Fitting a nanobody to a CutA-like protein from Fokinia

How does a binder grip a surface where acidic and basic side chains lie among histidines and a few greasy groups? Covering nonpolar atoms can pay, but every polar group that loses its water needs another partner. This is the problem posed by a mostly helical site on the CutA-like periplasmic cation tolerance protein from Fokinia. All structures and outcomes here come from a structural model and, though plausible, are untested by experiment.

The target sequence, possibly one domain of the protein, is: MISIIYTTFQTTHDAKEIAMKILHEKLAFCVNLIPGAQSFYLSEGKMQNIEEVVLLIKTVEKCEDNLMKFISVHHPYDIPFIAKIASIPKDKCNDLYVNWLQTSEQHNFS

The starting binder, a nanobody of 113 residues, is: DVQLQASGGGSVQAGGSLRLSCVASQNINLFQAMGWYRQVPGSQRERVALIDGDDTFYAGSVEGRFTISRDNAKNSIYLQMNNLKPEDSAVYYCRAYRDEFYWGQGTQVTVSS

Structure prediction before any mutation:
Amino acid sequence: MISIIYTTFQTTHDAKEIAMKILHEKLAFCVNLIPGAQSFYLSEGKMQNIEEVVLLIKTVEKCEDNLMKFISVHHPYDIPFIAKIASIPKDKCNDLYVNWLQTSEQHNFS
Amino acid sequence: DVQLQASGGGSVQAGGSLRLSCVASQNINLFQAMGWYRQVPGSQRERVALIDGDDTFYAGSVEGRFTISRDNAKNSIYLQMNNLKPEDSAVYYCRAYRDEFYWGQGTQVTVSS
């Protein structure tokens, strides 16, 4: 099962900093940084609009809890949104990528 | 029963320096991570700096100007703030993590242009 974790950051600097640490801690296989998101929300009845960087973090089920904790502890926001947005069975992912993950998991996580 | 006491705030002109201190009531080796957050009125707190073991994290707006450090013997972390700017004016809070988050009381930093 491949899991995708979603969270957002105010700046590319903050996003890159935590992405590299996630990989160094072997909590994920790949992190995508997607700059240029526009976030809209109501705060005290007023429309807010900020730019954010989206992180999509590809990992495996056994790393989810440690990854979520790591993001929560190191996130620059006081109240960040951090969620698993997908759980992908291996037969719903291309074989070359699944084989790469299994090889990386054995060498990096054992 | 974790208590964190932050101090060292004050008023300084732009370009000046301040050093914040945070003293923990327990051995700081028991915490996974400790750091500094700041808040201006009407905004949420934001992380300024964090230390977790040998790893440090900084907000981009303060990197190169601020330095977080740890002194295990004094159960303290510090934030050395150099080349201060008016936008650094805020209430600064110390935070520690061990199974849950613990916050200190704030210390006011005011930087005048």

Numbering runs sequentially along each chain, with no antibody scheme. The binder's CDR2 loop meets target E17, K21 and H74, while CDR3 lies by target K69 and V73. Each candidate makes one swap in the running best, which at first is the starting binder.

How does L50Y compare with the running best? Binder L50, in CDR2, rests against target H74. The candidate falls far short in predicted affinity. The model cannot place it reliably, which suggests that tyrosine's ring is too bulky for the space beside H74.

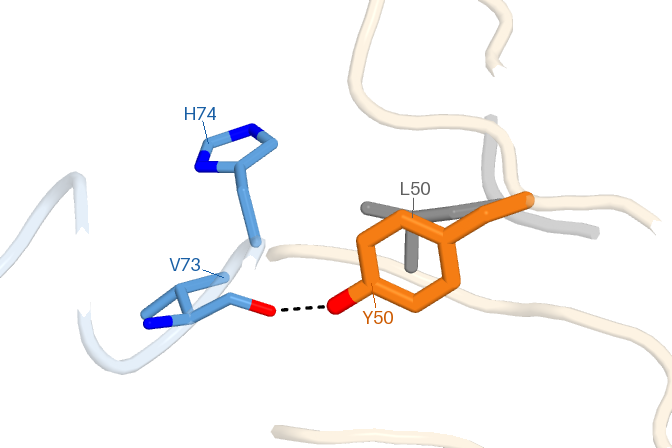
L50Y near target V73 and H74, with the old side chain gray, the new one orange and target residues blue. Only one of the repeated predictions is pictured each time, with dashes for its possible hydrogen bonds; a bond that most other predictions lack is treated as absent in the text.

Is F57V any cause for concern? Binder F57, also in CDR2, lies across target E17, K21 and H74. Yes, binding is predicted to worsen sharply. No dependable arrangement emerges, and short, branched valine probably cannot span the surface that the ring covers.

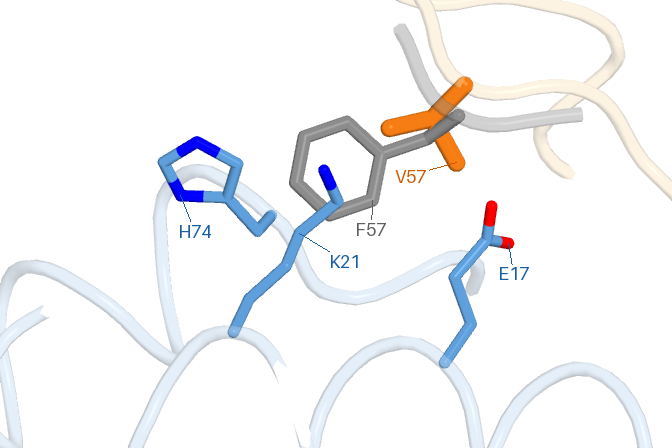
F57V with target E17, K21 and H74.

Does L50P, which replaces the binder leucine touching target H74, strengthen binding? No, modelled binding gets much weaker. The binder's position becomes uncertain. Proline reaches less far and has no backbone NH, so it may disturb both the contact and the local fold.

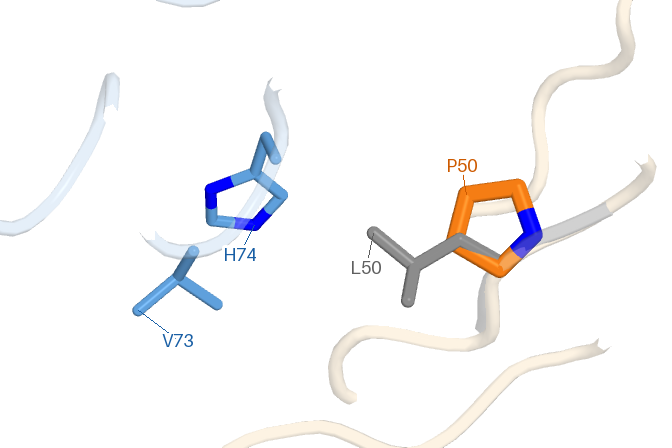
L50P, overlaid on the earlier design's pose, with target V73 and H74.

Is binding enhanced by F57M, which removes the binder's ring from target E17, K21 and H74? No, the prediction is essentially unaltered. M57 keeps those contacts and also reaches target I18, so a long, flexible, nonpolar chain seems able to stand in for the ring. With no clear gain, the running best keeps F57.

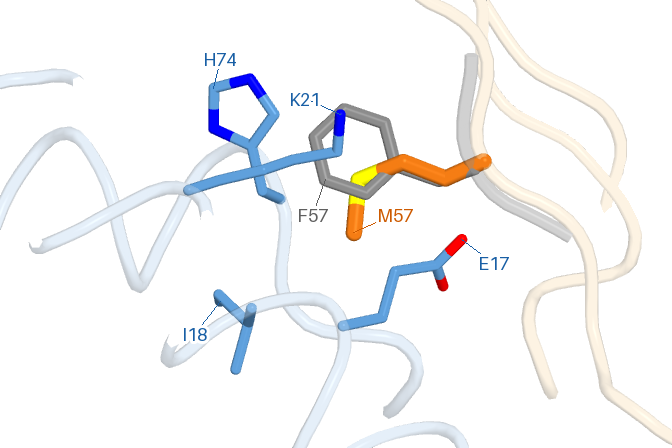
F57M with target E17, I18, K21 and H74.

Does binding rise after Y97R? Binder Y97, in CDR3, leans on target K69 and V73. Yes, predicted binding rises, and this candidate becomes the running best. R97 hydrogen-bonds to both the backbone and the side chain of target S72. Arginine's reach and hydrogen-bond donors probably suit these oxygens.

Other contacts move too. Binder Q32 settles against target V73, the backbone of binder T56 bonds to target K21, and binder E63 comes near the like-charged target E17. Binder R47 loses its salt bridge to target E17 and its backbone bond to P76, while binder R95 lets go of the target's V73 backbone.

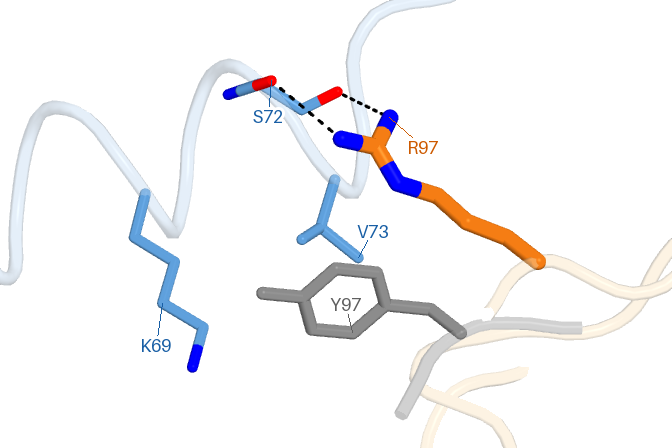
Y97R with target K69, S72 and V73.

Does F57Y, adding a hydroxyl to the binder ring that covers target E17, K21 and H74, strengthen the hold? No, the computed hold is far weaker. The model finds no convincing fit, perhaps because the hydroxyl lacks room or a partner.

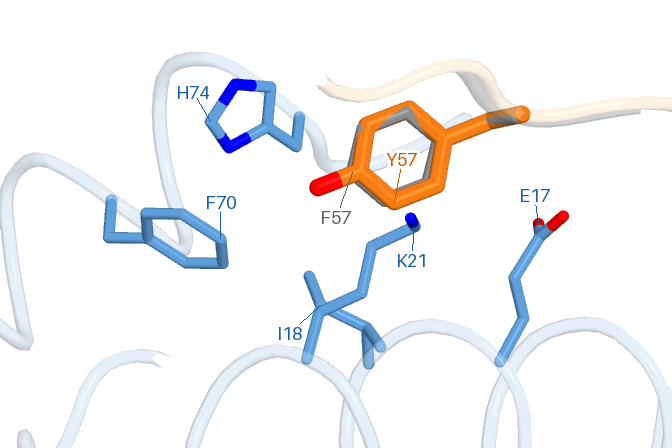
F57Y, overlaid on the earlier design's pose, with target E17, I18, K21, F70 and H74.

Where does R97A stand against the running best? Binder R97 supplies the hydrogen bonds to target S72. The candidate falls short in predicted affinity. A97 only touches target V73, and the binder shifts. Binder R47 forms salt bridges with target D14 and E17 and regains its backbone bond to P76, while binder T56 releases target K21. The gains apparently do not make up for the lost hydrogen bonds.

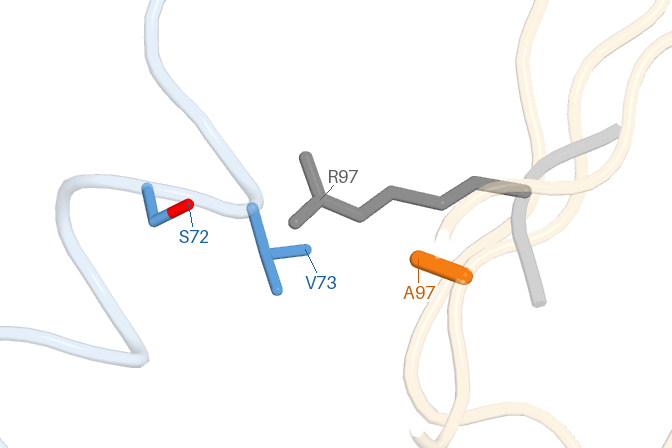
R97A with target S72 and V73.

Should we worry about F57L, which puts leucine where the binder's ring meets target E17, K21 and H74? Yes, binding is expected to suffer badly. The complex has no trustworthy geometry. Since methionine is tolerated in the starting binder, greasiness alone seems insufficient, and leucine's shorter, forked shape may be at fault.

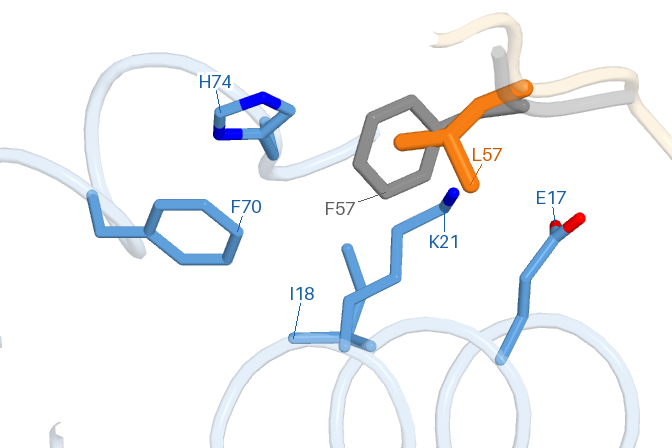
F57L with target E17, I18, K21, F70 and H74.

Does D52L strengthen binding? Binder D52, in CDR2, sits against target H74 and hydrogen-bonds to it. No, predicted binding gets much weaker. The model cannot settle on a placement. Leucine is close to aspartate in shape but cannot hydrogen-bond through its side chain, so it probably leaves the histidine without a partner.

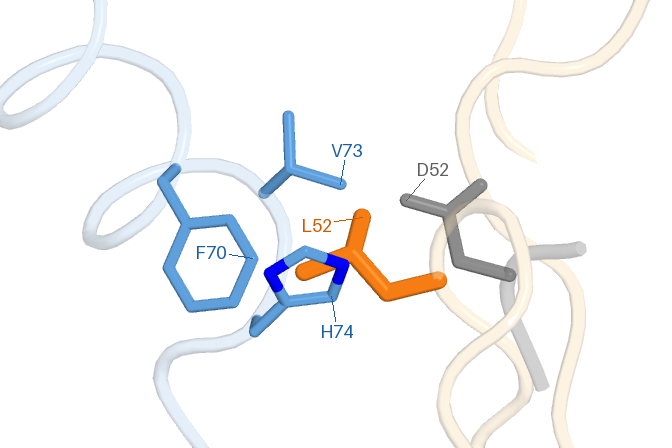
D52L, overlaid on the earlier design's pose, with target F70, V73 and H74.

Is binding enhanced when R97H replaces the binder arginine bonded to target S72? No, it is greatly diminished in the model. H97 touches target V73 but misses S72, presumably for lack of reach. Binder R47 recovers its salt bridge to target E17 and binder R95 its bond to the V73 backbone, while binder T56 loses target K21. These contacts do not explain why histidine fares worse than alanine.

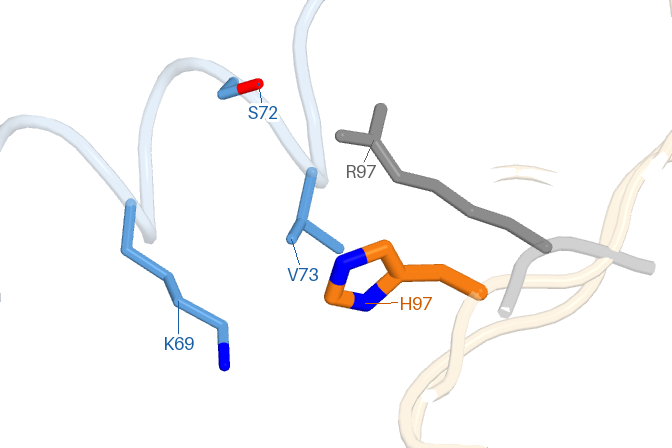
R97H with target K69, S72 and V73.

Does binding rise after T56D? Binder T56, in CDR2, hydrogen-bonds to target K21 through its backbone. No, computed binding falls steeply, and the binder has no well-defined position. Aspartate has the same backbone groups, so the contacts offer no explanation.

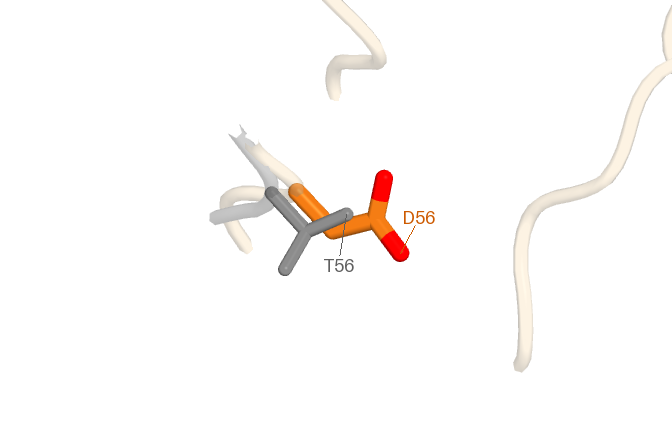
T56D, with no target residue close enough to draw.

Does T56I, at the same binder position whose backbone meets target K21, tighten the hold? No, the predicted hold is much weaker. The docking is again unreliable. Isoleucine keeps threonine's branching but lacks its hydroxyl, which may help to shape the loop.

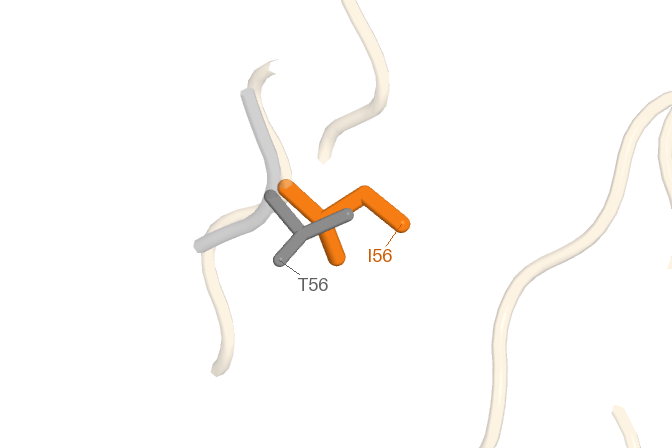
T56I, with no target residue near enough to show.

How does L50I, an isomer of the binder leucine beside target H74, measure up to the running best? It falls far short in modelled affinity, with no credible placement. Only the branch point moves, so after tyrosine and proline the inference is that this space demands a particular shape as well as a particular size.

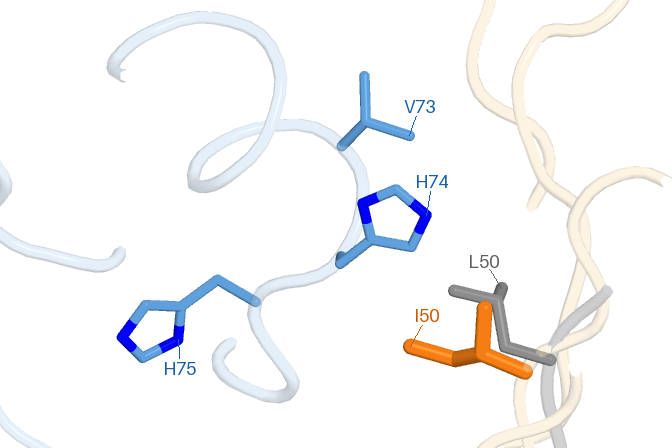
L50I with target V73, H74 and H75.

Is there reason to be wary of A33R? Binder A33, in CDR1, only grazes target V73. Yes, binding is predicted to deteriorate severely. The model cannot seat the binder with any certainty. A light contact need not mean spare room, and arginine probably crowds the target here.

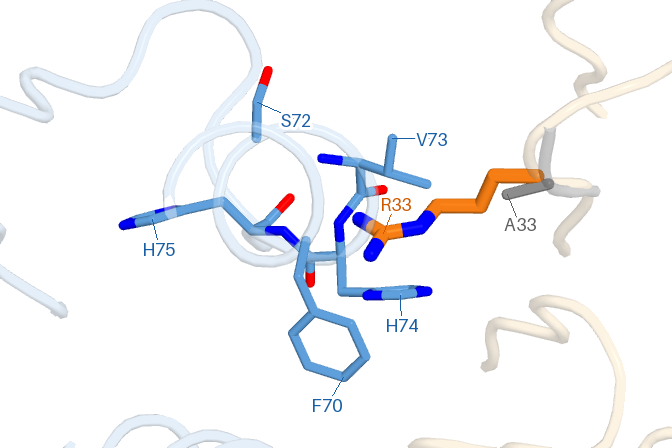
A33R, overlaid on the earlier design's pose, with target F70, S72, V73, H74 and H75.

Does T56N strengthen binding? Binder T56 reaches target K21 by its backbone alone. No, expected binding gets far weaker, and the arrangement is left in doubt. Acidic, nonpolar and neutral polar replacements all lose ground, so threonine may support the shape of CDR2, though the contacts cannot confirm this.

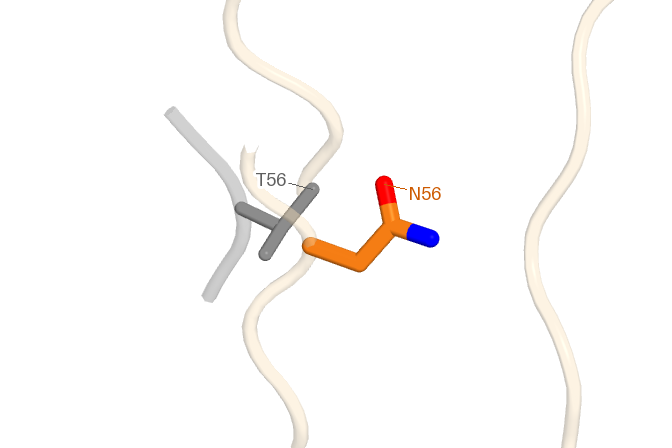
T56N, with no target residue within drawing range.

Is binding enhanced by F57W, which enlarges the binder ring lying on target E17, K21 and H74? No, predicted binding is heavily diminished. No clear docking results. Tryptophan likely overfills a space that even tyrosine seems not to suit.

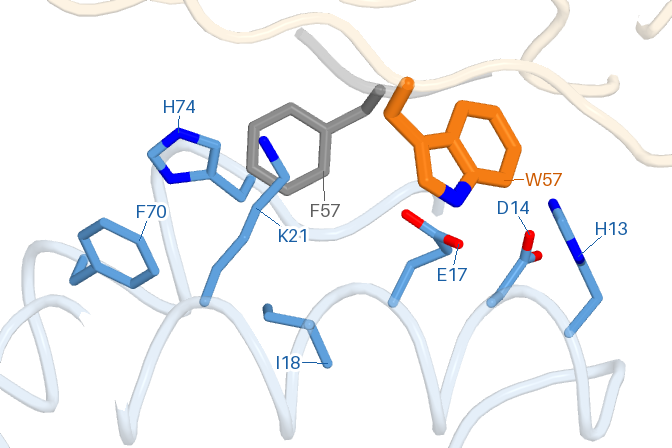
F57W with target H13, D14, E17, I18, K21, F70 and H74.

Does binding rise when F57K puts a charged chain in place of the binder ring against target E17, K21 and H74? No, it falls a long way in the prediction. The model offers no firm placement. Lysine is long and flexible like methionine, but partly burying its charge near target K21 may cost more than pairing with E17 could repay.

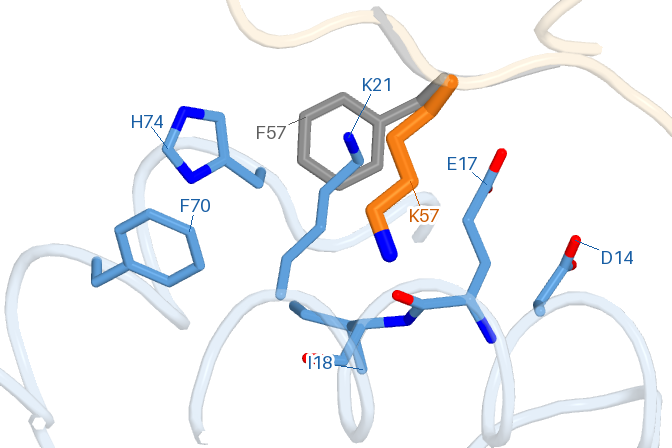
F57K, overlaid on the earlier design's pose, with target D14, E17, I18, K21, F70 and H74.

Does D55Y strengthen the binder's hold? Binder D55, in CDR2, forms a salt bridge with target K21 but sits near the like-charged target E25. Yes, predicted binding strengthens, and the candidate becomes the running best. Y55 hydrogen-bonds to target E25 and nestles against E25, F70 and H74, while binder F57 now touches target I18. Relieving the repulsion and covering more surface probably outweigh the lost salt bridge.

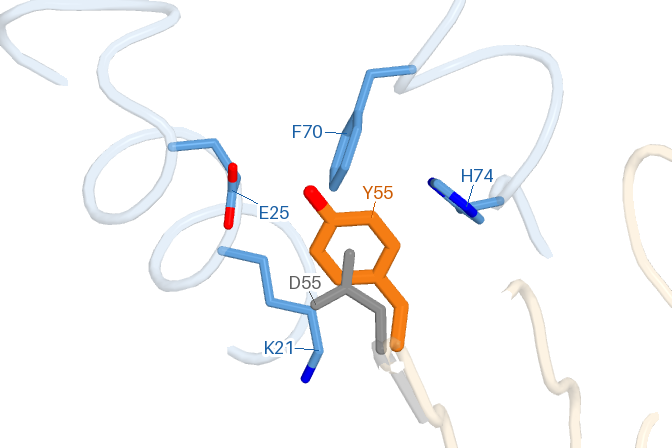
D55Y with target K21, E25, F70 and H74.

The best design overall carries Y97R and D55Y. Its predicted binding is far better than that of the starting binder, although the modelled interface is only moderately certain.

Its sequence is: DVQLQASGGGSVQAGGSLRLSCVASQNINLFQAMGWYRQVPGSQRERVALIDGDYTFYAGSVEGRFTISRDNAKNSIYLQMNNLKPEDSAVYYCRARRDEFYWGQGTQVTVSS

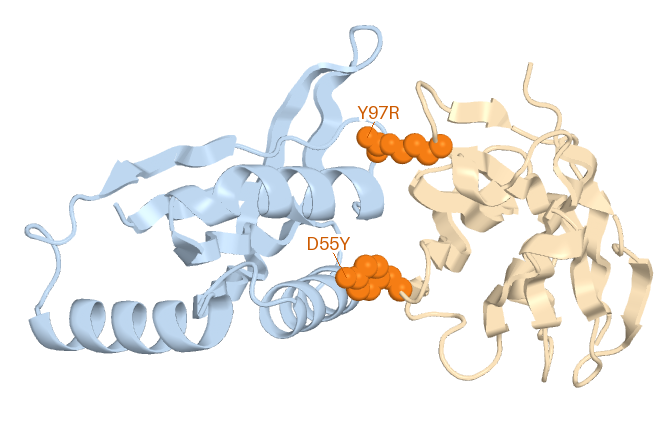
The final complex, with the target pale blue, the binder pale orange and the side chains that differ from the start as orange spheres.

What does this target want from a binder? The predictions favor a close fit around target H74, made by leucine at binder position 50, a hydrogen-bonding aspartate at 52, tyrosine at 55 and phenylalanine at 57. Tyrosine at 55 also offers target E25 a hydrogen bond and covers F70. Position 57 appears to need a nonpolar side chain with reach and modest bulk, and methionine is the only substitute that holds up. Near target S72, the predictions favor the long hydrogen-bond donor arginine at binder 97.

They also favor keeping threonine at binder 56 and a small residue at 33. Further modelled contacts, untested by swaps, join binder Q32 to target V73, R47 to H74 and P76, Y58 to E17, E63 to H13, and R95 to D78.

The predictions discourage reshaping binder position 50, removing the polar group at 52, or placing an acid at 55 beside target E25. They likewise count against short branched chains, larger rings or lysine at 57, and against shortening the arginine at 97. Around H74, even a chemically conservative swap can carry a large predicted cost.